Interviewer: What surface does the binder cover on this target, a tellurite resistance methyltransferase TehB-like domain-containing protein?

The target sequence is: MVMLGSSSGAFNACVQQTVRLVQPNSIMELGCGQGKFGELLRQTGSAANLTGVQKIFSGNDIALLEGKGYRQIIDRDILDFYREGFDENYDLIVALDVIEHFLLSDVMSIIHFSLYRANYLLLVWPSAHPQSASNNAFDRHRASFDLKEVSDRFDVVFYSQTGFAQMHYMHRYHIVLIRGFMNPNVLPPFIA

The starting 63-residue minibinder is: MPTAKINKEGELQARLNDGTIIRMPVPIKKEDVAEMVPVEDDKAITVTIFAKNGEIIDVQKRF

Co-folded model of the target and the binder:
Amino acid sequence: MVMLGSSSGAFNACVQQTVRLVQPNSIMELGCGQGKFGELLRQTGSAANLTGVQKIFSGNDIALLEGKGYRQIIDRDILDFYREGFDENYDLIVALDVIEHFLLSDVMSIIHFSLYRANYLLLVWPSAHPQSASNNAFDRHRASFDLKEVSDRFDVVFYSQTGFAQMHYMHRYHIVLIRGFMNPNVLPPFIA
Amino acid sequence: MPTAKINKEGELQARLNDGTIIRMPVPIKKEDVAEMVPVEDDKAITVTIFAKNGEIIDVQKRF
Repeated sequence: MVMLGSSSGAFNACVQQTVRLVQPNSIMELGCGQGKFGELLRQTGSAANLTGVQKIFSGNDIALLEGKGYRQIIDRDILDFYREGFDENYDLIVALDVIEHFLLSDVMSIIHFSLYRANYLLLVWPSAHPQSASNNAFDRHRASFDLKEVSDRFDVVFYSQTGFAQMHYMHRYHIVLIRGFMNPNVLPPFIA
Repeated sequence: MPTAKINKEGELQARLNDGTIIRMPVPIKKEDVAEMVPVEDDKAITVTIFAKNGEIIDVQKRF
């Protein structure tokens, strides 16, 4: 199975396992797309209250997301929402294939503020992928960062990286779970 | 010496040096794995997974 340039489908089970590890009751997702995370969450049997943050351009998009299990949609641009600030706390904040679209400074601000509002933050993103340059020619070369940018600054509980060694970018896709700043709990291990 | 496998639920399962069992999320199916190399130190368990298709996957759980 080739992970490079593909959807995050190979990580779907990994995301579900991470939700099972965290056992959140409240989740905020940054950027919902067409609700793939809502479907993944439902498949785990989770009863978590799922809130999405996504600028909505059509009422049909809201209905689609509600059908995927989102109980609330915050109809805001993610950066605007974070710059304004919010007070609600979540057991888990999730950003799937989202942070690679922001400038590095904006990514770090989003992460930092999220860690004050969540017990755990889950990030999934590609780094230095040729597809990103092709898909965003006018906005190409937004933040392109690696696991080290995150792990040197924050309390990473768990990570995984995938890639092919022959491409010099051996770790091309990342999943990272970060402990929130105010979270006193040690994440229980998956003890068999 | 730590060991690692992918269990029936599709999770990465590692046995630490002290016998403790840890289960971790993993983005690969058991049938696609060629080799696993677990390494434990005082801060983490890291498993390097070599896929049959040549992909290399690192998985780490920090203590």

Designer: It covers an exposed strand, a neighbouring helix and the target's C-terminal tail. The structures here are computed rather than measured, so read every effect on binding as a prediction. Each round edits the baseline, the best design so far.

Interviewer: How does the binder edit p.Lys61Tyr rank against the starting design?

Designer: Above it in predicted binding, so it becomes the baseline. On binder strand 6, Lys61 rests against target Val157, while tyrosine also reaches Phe190. Its ring probably suits this hydrophobic patch better. Binder Asp58 also gains a hydrogen bond to target Gln161.

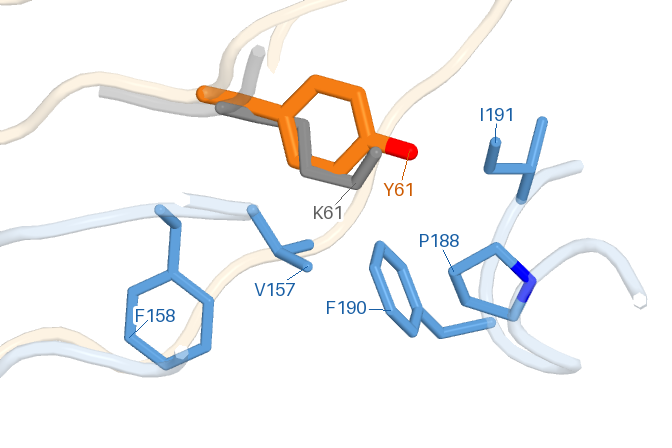
The p.Lys61Tyr edit, with the old side chain gray, the new one orange and target residues, including Val157 and Phe190, blue. In every panel, a dashed line is a polar contact in that particular model; the text follows the consensus of the predictions, so the two can differ.

Interviewer: Is the effect of p.Val26Ser with p.Val59Thr on affinity positive, negative or null?

Designer: Positive in the prediction, and both carry forward. Binder loop position 26 keeps its backbone hydrogen bond to target Gln17. On strand 6, Val59 only grazes target Tyr159 and Ser160, whereas the similarly shaped threonine hydrogen-bonds to Ser160. That may outweigh a few contacts lost elsewhere, but neither edit can take sole credit.

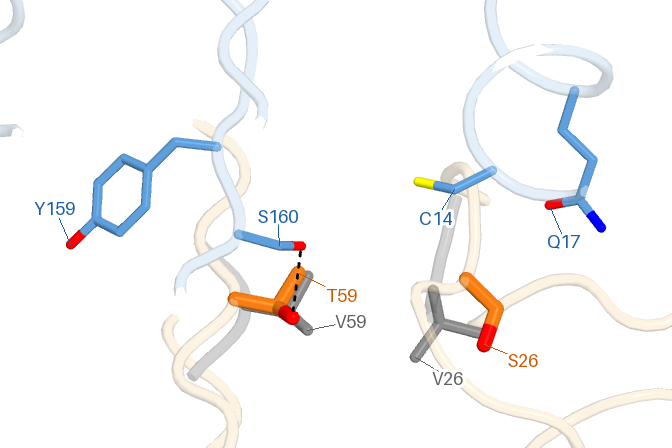
The p.Val26Ser and p.Val59Thr edits with target Cys14, Gln17, Tyr159 and Ser160.

Interviewer: Does p.Glu11Ser with p.Ile28Tyr improve binding?

Designer: No, predicted binding declines sharply, and the baseline stays. Position 11, on binder strand 2, skims target Gln17 either way. Loop residue Ile28 brushes target Ala10, but tyrosine finds no lasting partner. Binder Pro27 shifts from target Ser160 to Cys14, suggesting a disturbed loop, though either edit could be responsible.

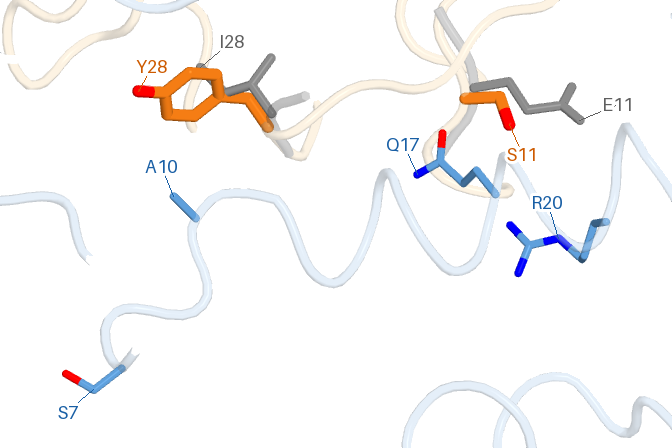
The p.Glu11Ser and p.Ile28Tyr edits with target Ser7, Ala10, Gln17 and Arg20.

Interviewer: What consequence does p.Thr59Leu have?

Designer: Modelled binding becomes much weaker, so threonine stays. Leucine still lies against target Ser160 but has no hydroxyl to bond with it, and binder Pro27 loses its contact there too. The site seems to prefer a small polar partner.

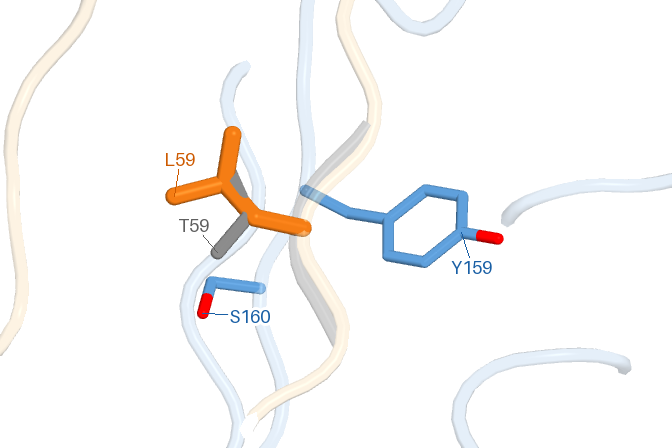
The p.Thr59Leu edit with target Tyr159 and Ser160.

Interviewer: Does p.Ala14Val weaken binding?

Designer: No, it is predicted to strengthen it, and Val14 joins the baseline. Neither residue at this strand 2 position makes steady contact with the target, so contacts don't explain the gain. Valine generally favors strands and might steady the binder's fold.

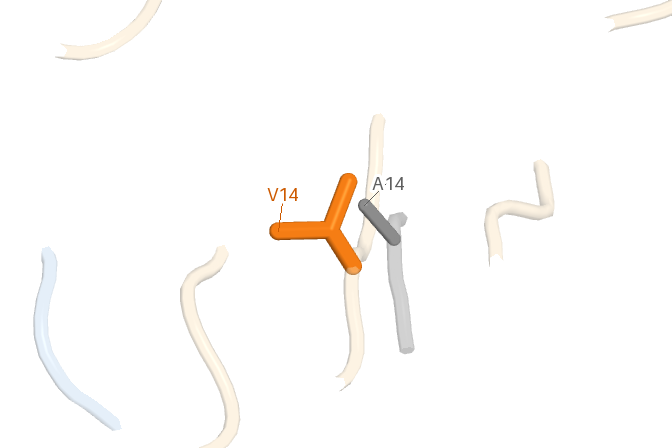
The p.Ala14Val edit, with no target residue near enough to draw.

Interviewer: Where does p.Glu55Leu with p.Thr59Met rank?

Designer: Far below the baseline in computed binding, so both are dropped. On binder strand 6, position 55 trades target Thr162 for Phe164. Met59 touches target Phe158 and Ser160 but gives up the hydrogen bond. That echoes leucine at 59, although the two edits' effects can't be separated.

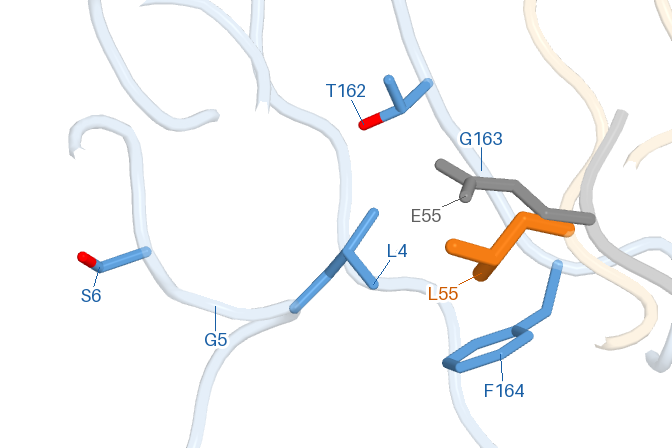
The p.Glu55Leu edit with target residues including Thr162, Gly163 and Phe164.

Interviewer: Is the effect of p.Ile22Tyr positive, negative or null?

Designer: Roughly null, as predicted, and Ile22 remains. On binder strand 3, isoleucine sits against Ile191 in the target's tail, while tyrosine only brushes Phe190 and Ile191. Close packing by this side chain appears dispensable.

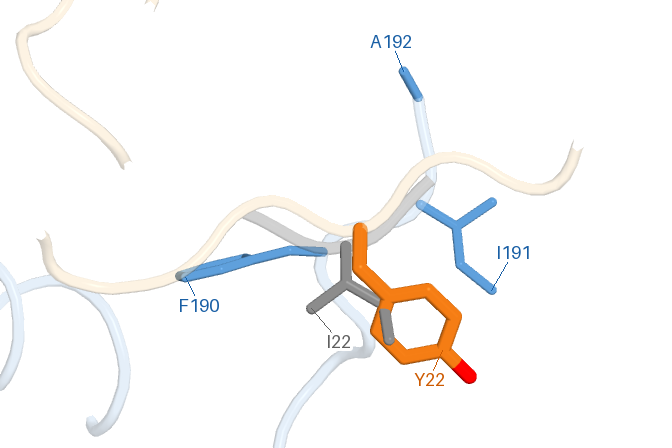
The p.Ile22Tyr edit with target Phe190, Ile191 and Ala192.

Interviewer: Does p.Arg62Gln improve on the baseline?

Designer: No, expected binding declines, so arginine stays. At this end of strand 6, both residues pair with the backbone of target Val157 and touch Val156. Only arginine also contacts target Ser151 and hydrogen-bonds to its backbone. Glutamine is probably too short to reach.

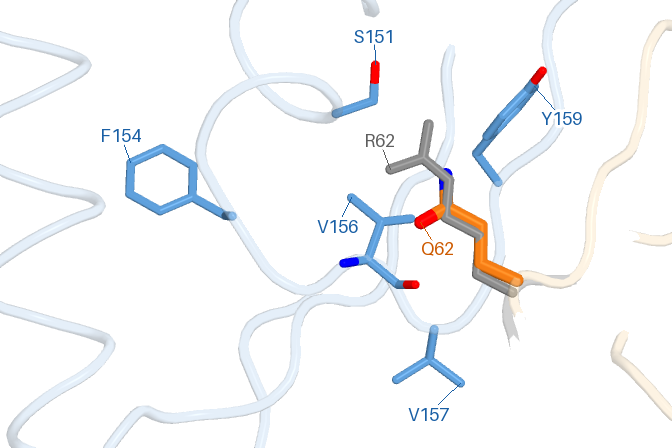
The p.Arg62Gln edit with target residues including Ser151, Val156 and Val157.

Interviewer: With Val14 now in place, what does p.Thr59Leu do?

Designer: Predicted binding again becomes much weaker, and the edit is discarded. Target Ser160 loses both its hydrogen bond to binder residue 59 and its contact with binder Pro27. Val14 apparently doesn't compensate.

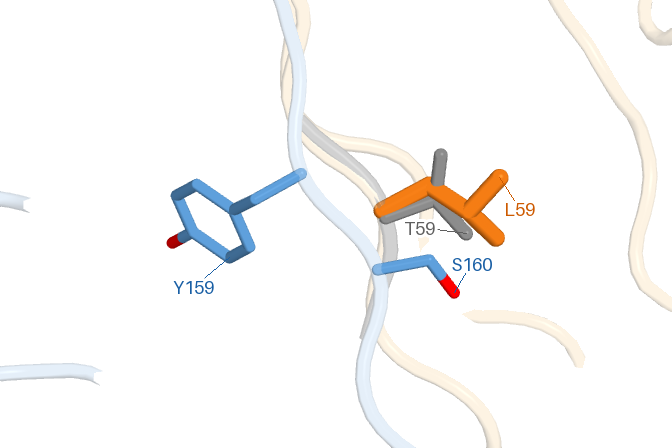
The p.Thr59Leu edit beside target Tyr159 and Ser160.

Interviewer: Does p.Gln60Leu weaken binding?

Designer: Yes, greatly in the model, so Gln60 stays. Both residues on strand 6 pair with the backbone of target Tyr159 and lie against that residue. Binder Pro27 loses contact with target Phe11, but the local contacts don't explain so large a drop.

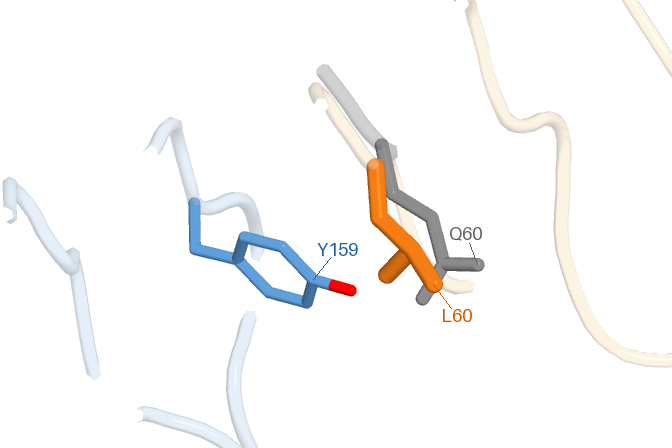
The p.Gln60Leu edit with target Tyr159.

Interviewer: How does p.Gln60Asn with p.Tyr61Lys rank?

Designer: Far below the baseline in predicted binding, and neither is kept. Asn60 preserves the contacts with target Tyr159. Tyr61 nestles against target Val157, Pro188 and Phe190, whereas lysine merely skims Val157 and Phe158. Binder Ile21 also loses its backbone bond to target Ala192. Removing the ring plausibly hurts, given the first round, but Asn60 may contribute.

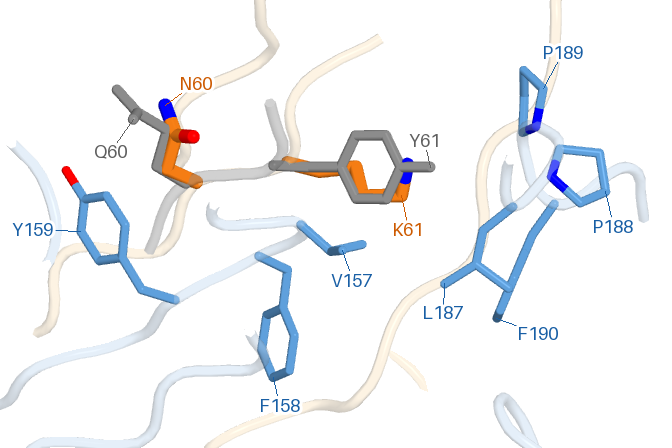
The p.Gln60Asn and p.Tyr61Lys edits with target residues including Val157, Tyr159, Pro188 and Phe190.

Interviewer: Is p.Gln60Trp positive, negative or null for affinity?

Designer: Strongly negative, by prediction, so the baseline holds. Tryptophan keeps the contacts with target Tyr159 and adds Val156. Binder Arg62 gains a salt bridge with target Asp155 but loses its bond to Ser151, and binder Pro27 leaves target Ser160. The bulky ring may shift the interface at a cost the new contacts don't repay.

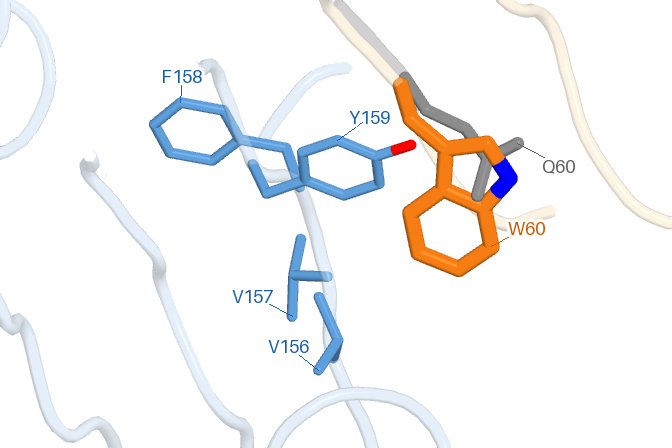
The p.Gln60Trp edit with target Val156, Val157, Phe158 and Tyr159.

Interviewer: Does p.Ser26His with p.Gln60Ile improve binding?

Designer: No, computed binding falls steeply, and both are dropped. His26 loses the backbone bond to target Gln17 and only grazes Ala13 and Cys14. Binder Gly10 loses its bond to Gln17 too, while Ile60 keeps the contacts with target Tyr159. The loop may sit less well on the helix, but other replacements at 60 do badly alone, so the blame is uncertain.

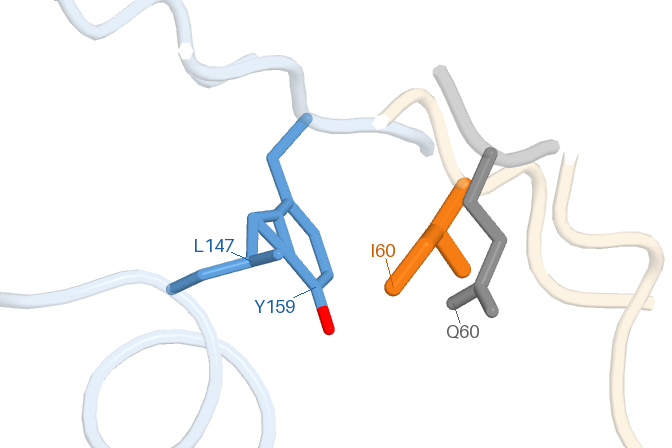
The p.Gln60Ile edit with target Leu147 and Tyr159.

Interviewer: What consequence does p.Thr59Ile have?

Designer: Binding is predicted to become much weaker, so Thr59 remains. Isoleucine touches target Phe158 and Ser160 without the hydrogen bond, and binder Pro27 again parts from Ser160. Isoleucine branches like threonine, which suggests that the hydroxyl, the smaller size or both matter.

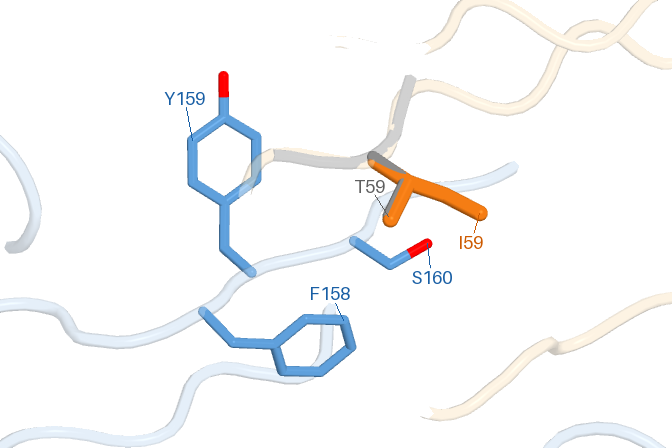
The p.Thr59Ile edit with target Phe158, Tyr159 and Ser160.

Interviewer: Does p.Glu11Asp weaken binding?

Designer: Yes, the predicted loss is large, and Glu11 stays. Glutamate lightly touches target Gln17 and Leu21. Aspartate, equally charged but one carbon shorter, brushes only Gln17. Such faint contacts don't account for the result.

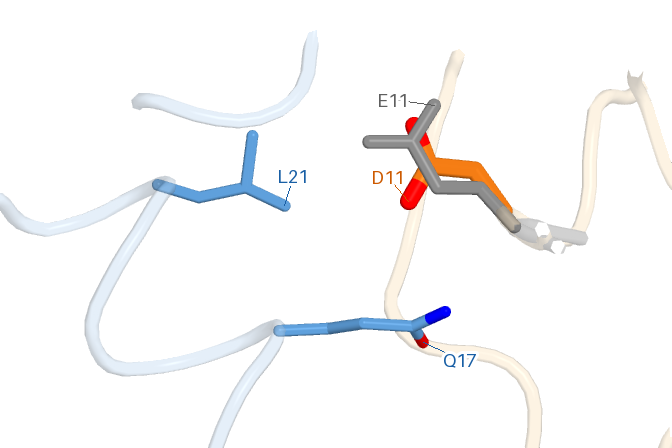
The p.Glu11Asp edit with target Gln17 and Leu21.

Interviewer: Where does p.Pro27Tyr rank?

Designer: Far below the baseline in modelled binding, so proline is retained. In the binder loop it fits against target Phe11 and Ser160, while tyrosine instead meets Leu4, Ala10, Cys14 and Thr162. Proline's compact, rigid ring probably provides a fit and loop shape that tyrosine can't.

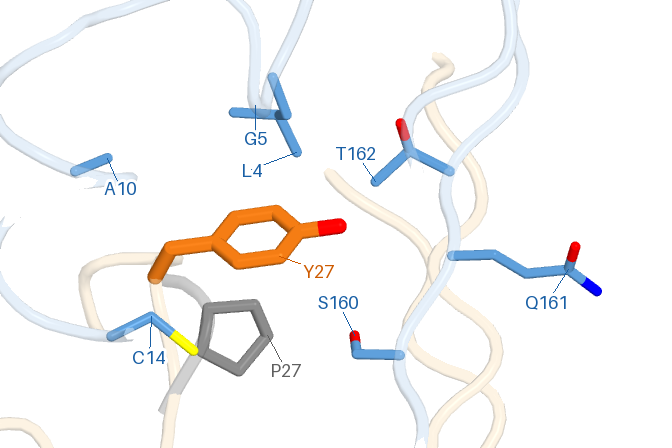
The p.Pro27Tyr edit with target residues including Leu4, Ala10, Cys14, Ser160 and Thr162.

Interviewer: Which design is best overall?

Designer: The one carrying p.Ala14Val, p.Val26Ser, p.Val59Thr and p.Lys61Tyr. It is predicted to bind far better than the start, with a confidently modelled interface.

Its sequence is: MPTAKINKEGELQVRLNDGTIIRMPSPIKKEDVAEMVPVEDDKAITVTIFAKNGEIIDTQYRF

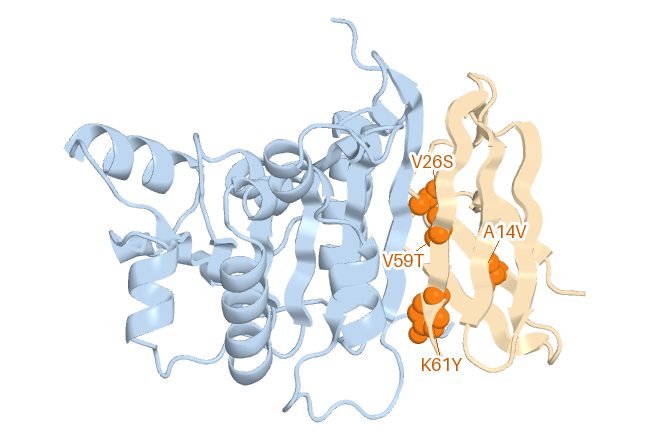
The whole final complex, with the target pale blue, the binder pale orange and side chains that differ from the start as orange spheres.

Interviewer: What does this target want from a binder?

Designer: The predictions favor backbone pairing along two stretches: binder Asp58, Gln60 and Arg62 with target Gln161, Tyr159 and Val157, and binder Ile21 and Arg23 with target Ala192 and Phe190. Against the helix, they favor a compact binder loop, with Pro25 and Pro27 supplying packing and the Ser26 backbone bonding to target Gln17.

Among binder side chains, they favor an aromatic ring at 61 for target Val157, Pro188 and Phe190, a small hydroxyl-bearing residue at 59 for Ser160, and arginine's long reach at 62 for Ser151. Binder Val14, Glu11 and Gln60 are also preferred, for reasons the contacts leave open. The predictions argue against larger hydrophobic residues at 59, leucine or tryptophan at 60, tyrosine at 27, and shortening the side chain at 11 or 62.